# A nanobody at the strand edge of a Burkholderiaceae protein

The surface this nanobody covers consists of an exposed β-strand near the target's N-terminus, parts of nearby strands, and a patch built around a proline and a tryptophan. The target is a gamma-butyrobetaine hydroxylase-like N-terminal domain-containing protein from Burkholderiaceae. All structures and outcomes described here come from computation, and none reflects a measured affinity.

Target sequence: MNAPEHVTIHAATERLSLTWRDGQTQWIDNATLRERCPCSTCRRLTHSGKAARIEPHLAIVDMQPMGYGVQIAFSDGHAQGIYPWDYLAGIA

Starting nanobody, 121 residues: QVQLVESGGGLVQPGGSLRLSCAASGRFSSGYTINWVRQPPGKGLEWVSGISTSNDRTTYADSVEGRFTIIRDNDKKMVYLQMTSLKTEDTAVYYCAKGRYVKYILILEYEGQGTQVTVSS

Predicted structure:
């Protein structure tokens, strides 16, 4: 999956949108991004049946794209997740 | 962080003109762009135009080039989008967004509710 043309942080609605090269816009809630963080710590919690508690009003505080994906930092202090673009594209 | 609030939308006829305003909560620092994005009814977000805070470089989407002009007034802490030769496909909610480029990806952030532009005969 190629990188999107642009990525928009919608602070008031607590969502991220990705505008893909085909012109389609995908919307993902911040809470969904946090819930589905693919870092090793979060994957371990999911395998053990322990879901991370998602703070109300979770915000994205930084994004650092890198060729295959993007690192997302959240207002709860969690920044370990690097989200490949094809992984993001598969989130409903 | 600078907060941006849009205004100036309205109903216009095709071929008409309208100027949108984006008021900043503070001084523009260097190192980012101020951008207009729009969401037509039932469609995704479309980037429209951007202006650098480091210099006067401007960029436009192909669909609006030659018809829209982006203007920054540092003293008034304002960015404007002067729209002319408006078409029905320009109908959308318009948002003013802070942007930065990282690895050829534009990362945009906006907090406003947007301003409605309706182009209809």

Numbering runs sequentially along each chain and follows no antibody scheme. In the starting model, binder residues L106, L108 and Y110 of the CDR3 loop form backbone hydrogen bonds with target E5, V7, I9 and A11. Binder V102, I105 and I107 gather around target P65, while binder R100 forms a salt bridge with target D62.

## The loop beside target P65

The variant K103R/Y104Q is predicted to bind better than the starting design. Binder K103 only grazes target P65, whereas R103 rests against target M66, and binder I107 gains a contact with target M63. Position 104 stays at the fringe of target E5. Arginine's broad guanidinium group may offer more packing surface, but the two mutations are not tested apart. Both are carried forward into the parent sequence, the best design so far, on which the next variant is built.

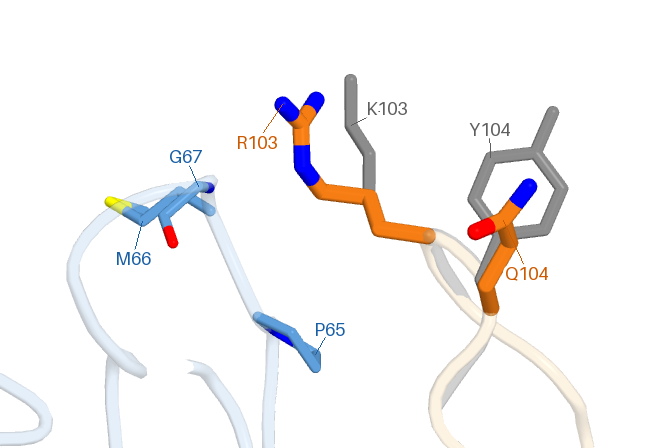
K103R/Y104Q near target P65, M66 and G67, with old side chains in gray, new ones in orange and target residues in blue. These views use one predicted model apiece and draw its polar contacts as dashes; some don't hold up in repeat predictions, and the text doesn't count them.

## The strand pairing around target I9

E109R is predicted to bind better than the parent sequence. Both side chains lie against target I9, but arginine adds a hydrogen bond to the backbone of target I60. Its length and its ability to donate to a carbonyl oxygen, which a carboxylate lacks, probably account for the gain. The mutation is kept.

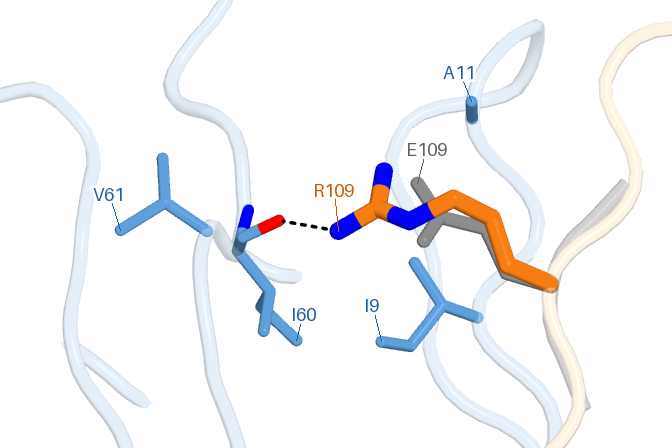
E109R among target I9, A11, I60 and V61.

At the same position, R109D is predicted to bind far worse. Aspartate still meets target I9 but loses the bond to target I60, which suggests that a long donor suits this site better than either acid. R109 stays.

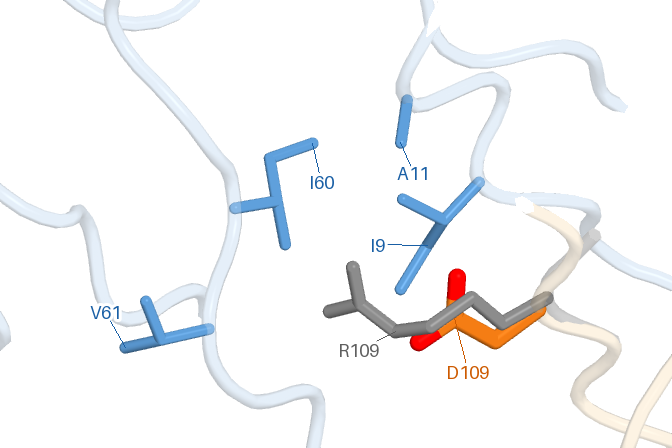
R109D among target I9, A11, I60 and V61.

With Y110V, the nanobody is predicted to bind far better. Valine preserves the backbone bonds to target I9 and A11 and the contact with target T8, while giving up tyrosine's packing and hydrogen bond with target H10. Binder W47 also parts from target H6, and binder E111 from target A11. These losses do not explain an improvement, though β-branched valine may favor the extended backbone that strand pairing requires. V110 joins the parent sequence.

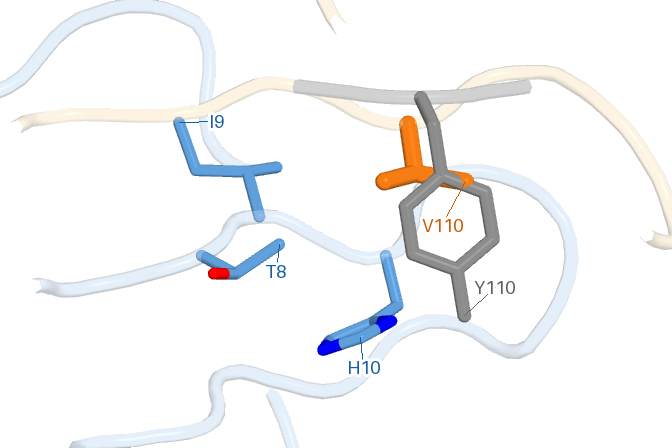
Y110V opposite target T8, I9 and H10.

R109D, made in this new background, is predicted to bind worse. The bond to target I60 again disappears, aspartate hardly reaches target I9, and binder I107 loses a contact it now has with target V7. The preference for arginine thus holds with either neighbor at 110, and the variant is set aside.

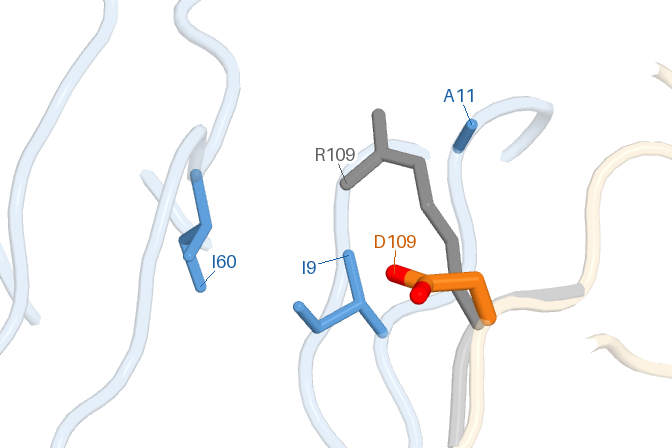
R109D beside target I9, A11 and I60.

The variant L108K is predicted to bind far worse. Leucine lies across target H6 and T8 while its backbone pairs with target V7 and I9. Lysine keeps that pairing and the T8 packing, and forms hydrogen bonds to target H6 and T8. Binder L45 and W47 gain contacts with target H10 and H6, respectively, while binder I107 leaves target V7. The new bonds apparently cannot repay the cost of replacing a nonpolar cover with a charge partly removed from water. L108 is retained.

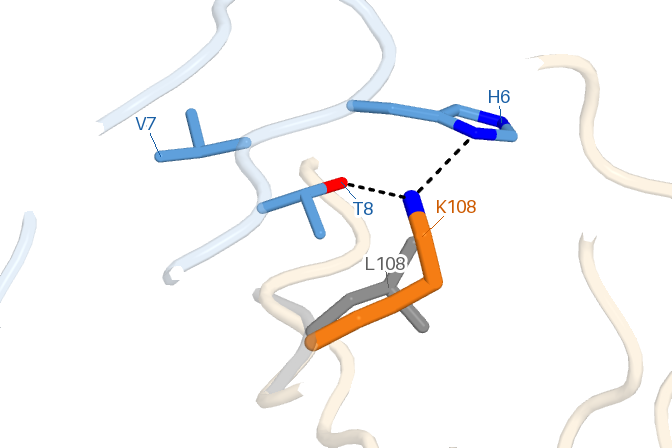
L108K over target H6, V7 and T8.

## The patch between target V7 and P65

I107V is predicted to bind about as well as the parent sequence. Valine, one carbon smaller, still reaches target V7 and P65, although binder R103 slips away from target P65. Either branched side chain seems adequate, and the parent sequence keeps isoleucine.

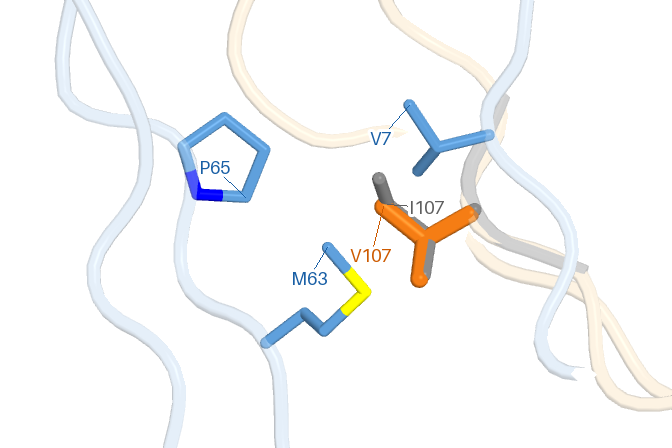
I107V near target V7, M63 and P65.

R103V/I105L leaves predicted binding essentially unchanged. Binder position 103 loses its hold on target P65 and M66. At 105, leucine maintains contact with target P65 and W85 and exchanges target A3 for P4, H6 and V7. A loss and a gain may cancel, or neither may matter much. The pair is not adopted.

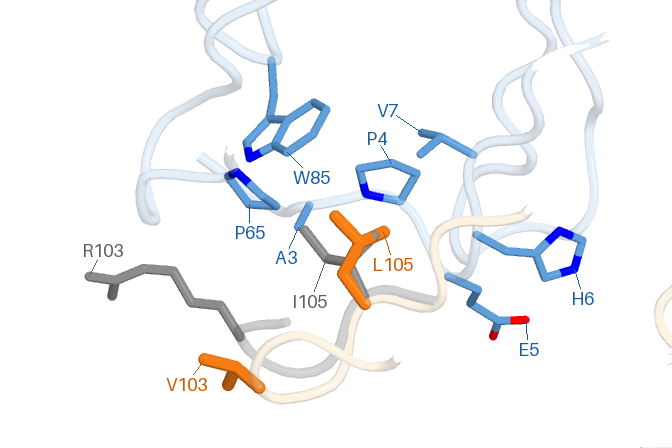
R103V/I105L with target residues A3 through V7, P65 and W85.

The combination R103K/R109D is predicted to bind worse and is dropped. Lysine only skims target P65, M66 and G67, where arginine sits against the first two. Aspartate forfeits the bond to target I60 and most of the contact with target I9. Since R109D alone is also unfavorable, no separate penalty can be assigned to R103K.

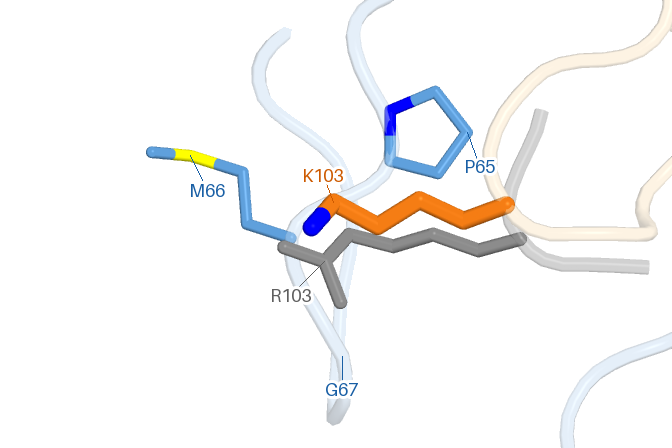
R103K beside target P65, M66 and G67.

## The site facing target H10, and the binder's CDR1

G31D/V110Y is predicted to bind far worse. Binder position 31, in CDR1, has no stable target contact as glycine or aspartate. Tyrosine recovers its packing and hydrogen bond with target H10, and binder L45, W47 and I107 gain contacts with target H10, H6 and M63, respectively. However, binder L45 loses its backbone hydrogen bond to target T25, and binder L108 lifts off target H6. The earlier Y110V result implicates tyrosine, although G31D may contribute.

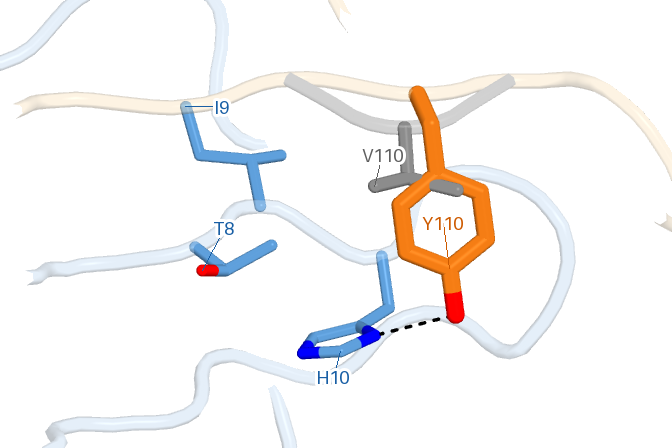
V110Y opposite target T8, I9 and H10.

G31K/V110Y is predicted to bind worse than the parent sequence. Lysine at 31 likewise finds no lasting partner, while the tyrosine again engages target H10. Binder W47 and E111 return to target H6 and A11. In both pairs, restored contacts accompany a poorer prediction, and no direct contact at 31 explains why the penalties differ. Neither pair is kept.

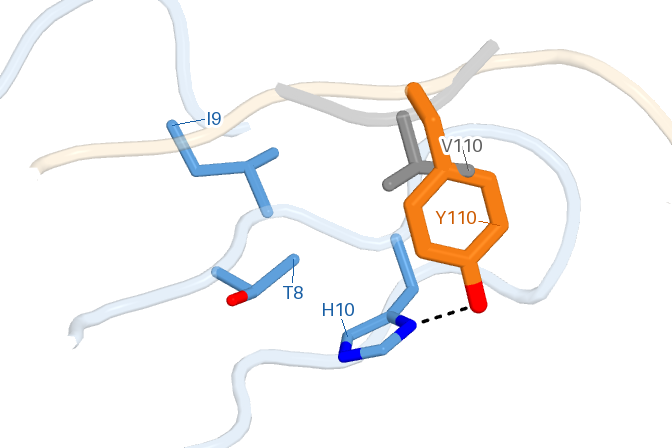
V110Y alongside target T8, I9 and H10.

## The strand at target D62

R100P is predicted to bind far worse. Arginine forms a salt bridge with target D62 and a hydrogen bond to the backbone of target M63, whereas proline makes no persistent contact. Elsewhere, binder W47 picks up target H6. Proline also lacks a backbone NH and restricts the chain's angles, so the penalty plausibly comes from its effect on the loop's shape. R100 remains.

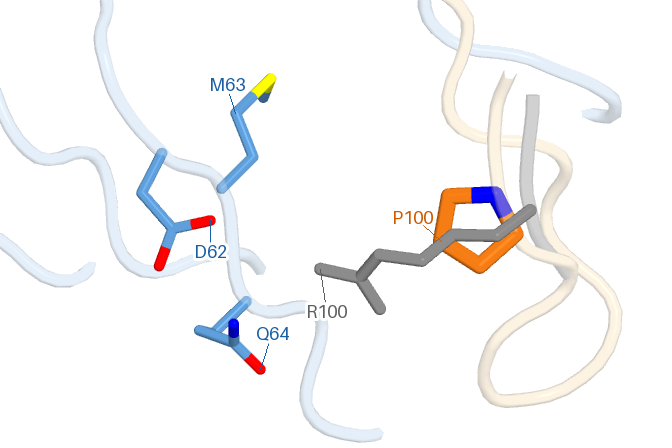
R100P next to target D62, M63 and Q64.

For R100K/V102A, predicted binding is about the same as for the parent sequence, which stays as it is. Lysine loses both of arginine's interactions, alanine still touches target P65, and binder I107 gains target M63. Unless these other changes compensate, the salt bridge contributes little, which supports a conformational explanation for the proline result.

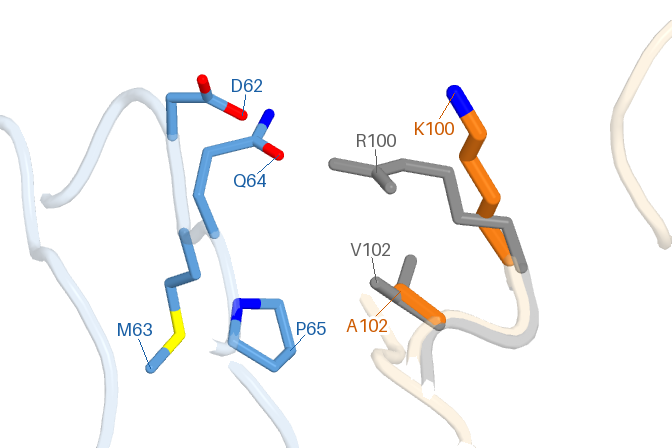
R100K/V102A along target D62, M63, Q64 and P65.

R100T/I107V is also predicted to bind comparably and is not carried forward. Threonine has no steady partner, and, as with I107V alone, valine retains target V7 and P65 while binder R103 leaves P65. Because I107V is neutral by itself, position 100 appears to need neither the salt bridge nor a positive charge.

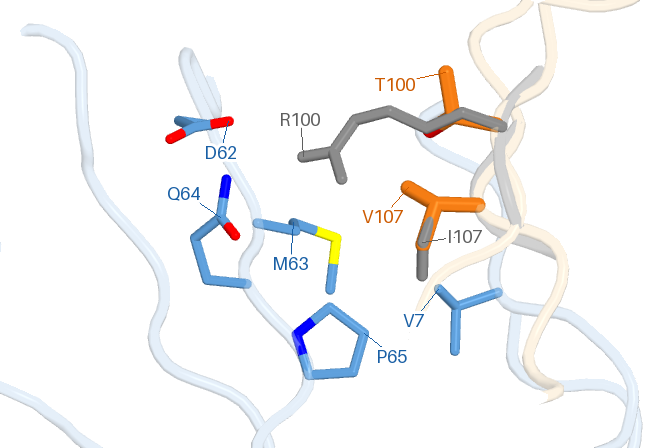
R100T/I107V with target V7 and D62 through P65.

## Side chains around the rim of the interface

Q104D makes no appreciable difference to predicted binding. Glutamine brushes target E5 and R21, and aspartate brushes only E5. Such slight contact probably explains why an acid is tolerated near another acid. Q104 stays.

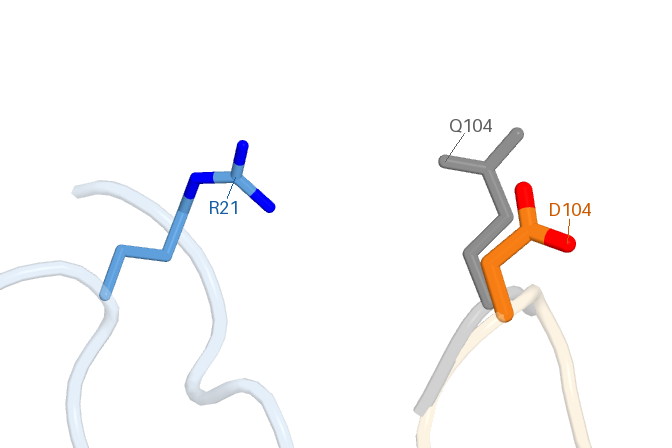
Q104D near target R21.

V102I is predicted to bind on a par with the parent sequence. Both residues rest on target P65, as alanine does, so extra bulk seems to add nothing here. Valine is retained.

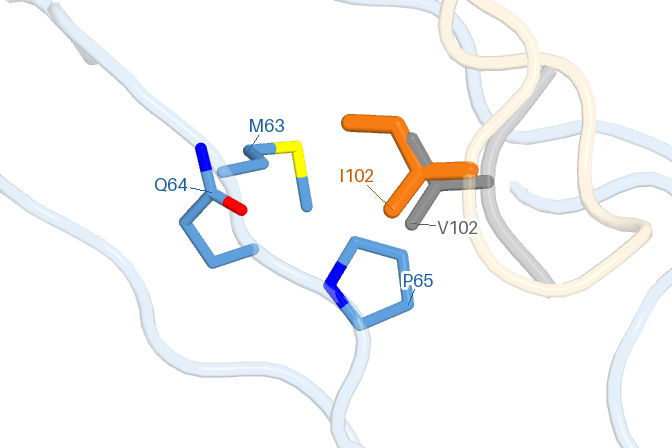
V102I beside target M63, Q64 and P65.

With L106K, predicted binding holds level, and the parent sequence is unchanged. Lysine preserves the backbone bonds to target E5 and V7 and the packing against target H6, which binder L45 now also meets. The same substitution is costly at 108. At 106, lysine's hydrocarbon stem may stand in for leucine while its charge stays in water.

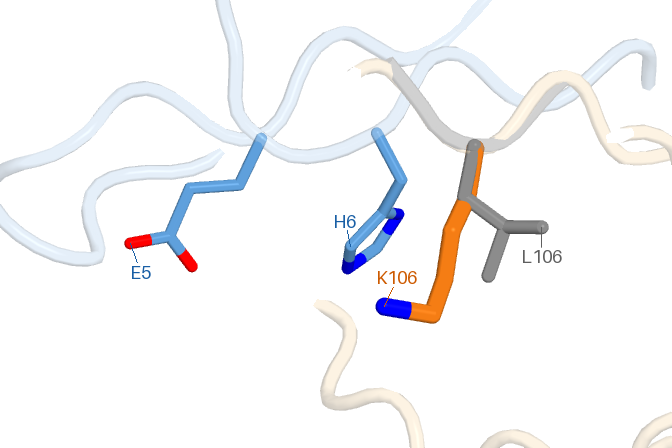
L106K against target E5 and H6.

V110I is predicted to bind about equally well and is not adopted. Isoleucine reproduces valine's contact with target T8 and its backbone bonds to target I9 and A11, while binder W47 regains target H6. This fits a preference for aliphatic, β-branched residues at 110.

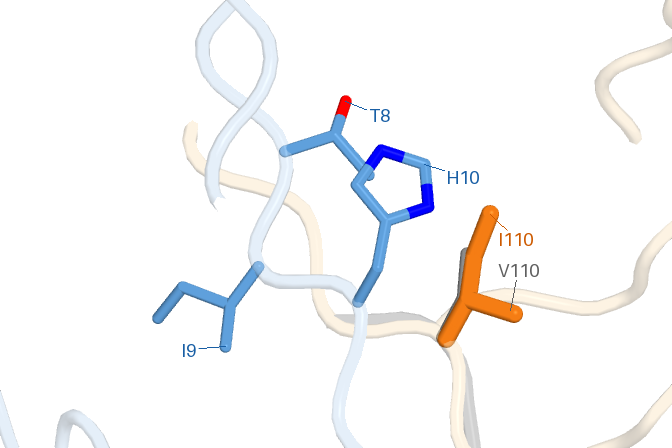
V110I opposite target T8, I9 and H10.

## The interface as a whole

The best design carries K103R/Y104Q/E109R/Y110V. It is predicted to bind far better than the starting nanobody, and its interface is modelled with confidence.

Final sequence: QVQLVESGGGLVQPGGSLRLSCAASGRFSSGYTINWVRQPPGKGLEWVSGISTSNDRTTYADSVEGRFTIIRDNDKKMVYLQMTSLKTEDTAVYYCAKGRYVRQILILRVEGQGTQVTVSS

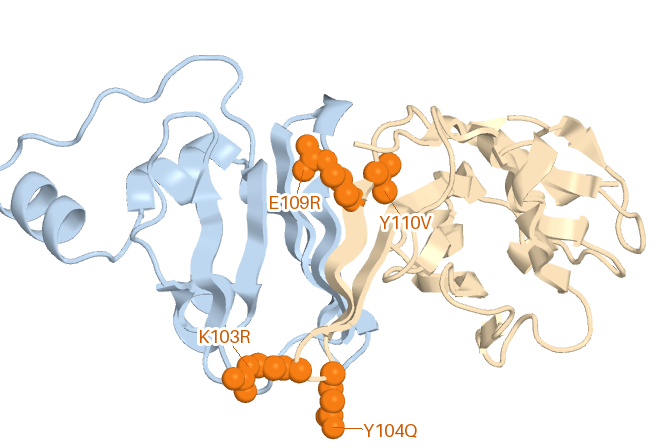
The final complex, with the target in pale blue, the binder in pale orange and side chains that differ from the start as orange spheres.

The predictions favor a binder whose residues 106 to 110 pair as a strand with target E5 through A11. The clearest side-chain preferences are nonpolar leucine at 108 over target H6 and T8, arginine at 109 reaching the backbone of target I60, and valine or isoleucine at 110 against target T8. Binder positions 102, 105 and 107 surround target P65 and accept the aliphatic alternatives tried. Binder R103 and Q104 help as a pair, though each can be replaced, and position 106 tolerates lysine.

In the binder, the predictions argue against lysine at 108, acids at 109, tyrosine at 110 and proline at 100. Extra hydrogen bonds alone are a poor guide on this surface, where the favored side chains appear to be those that suit both their target neighbors and the binder's own backbone.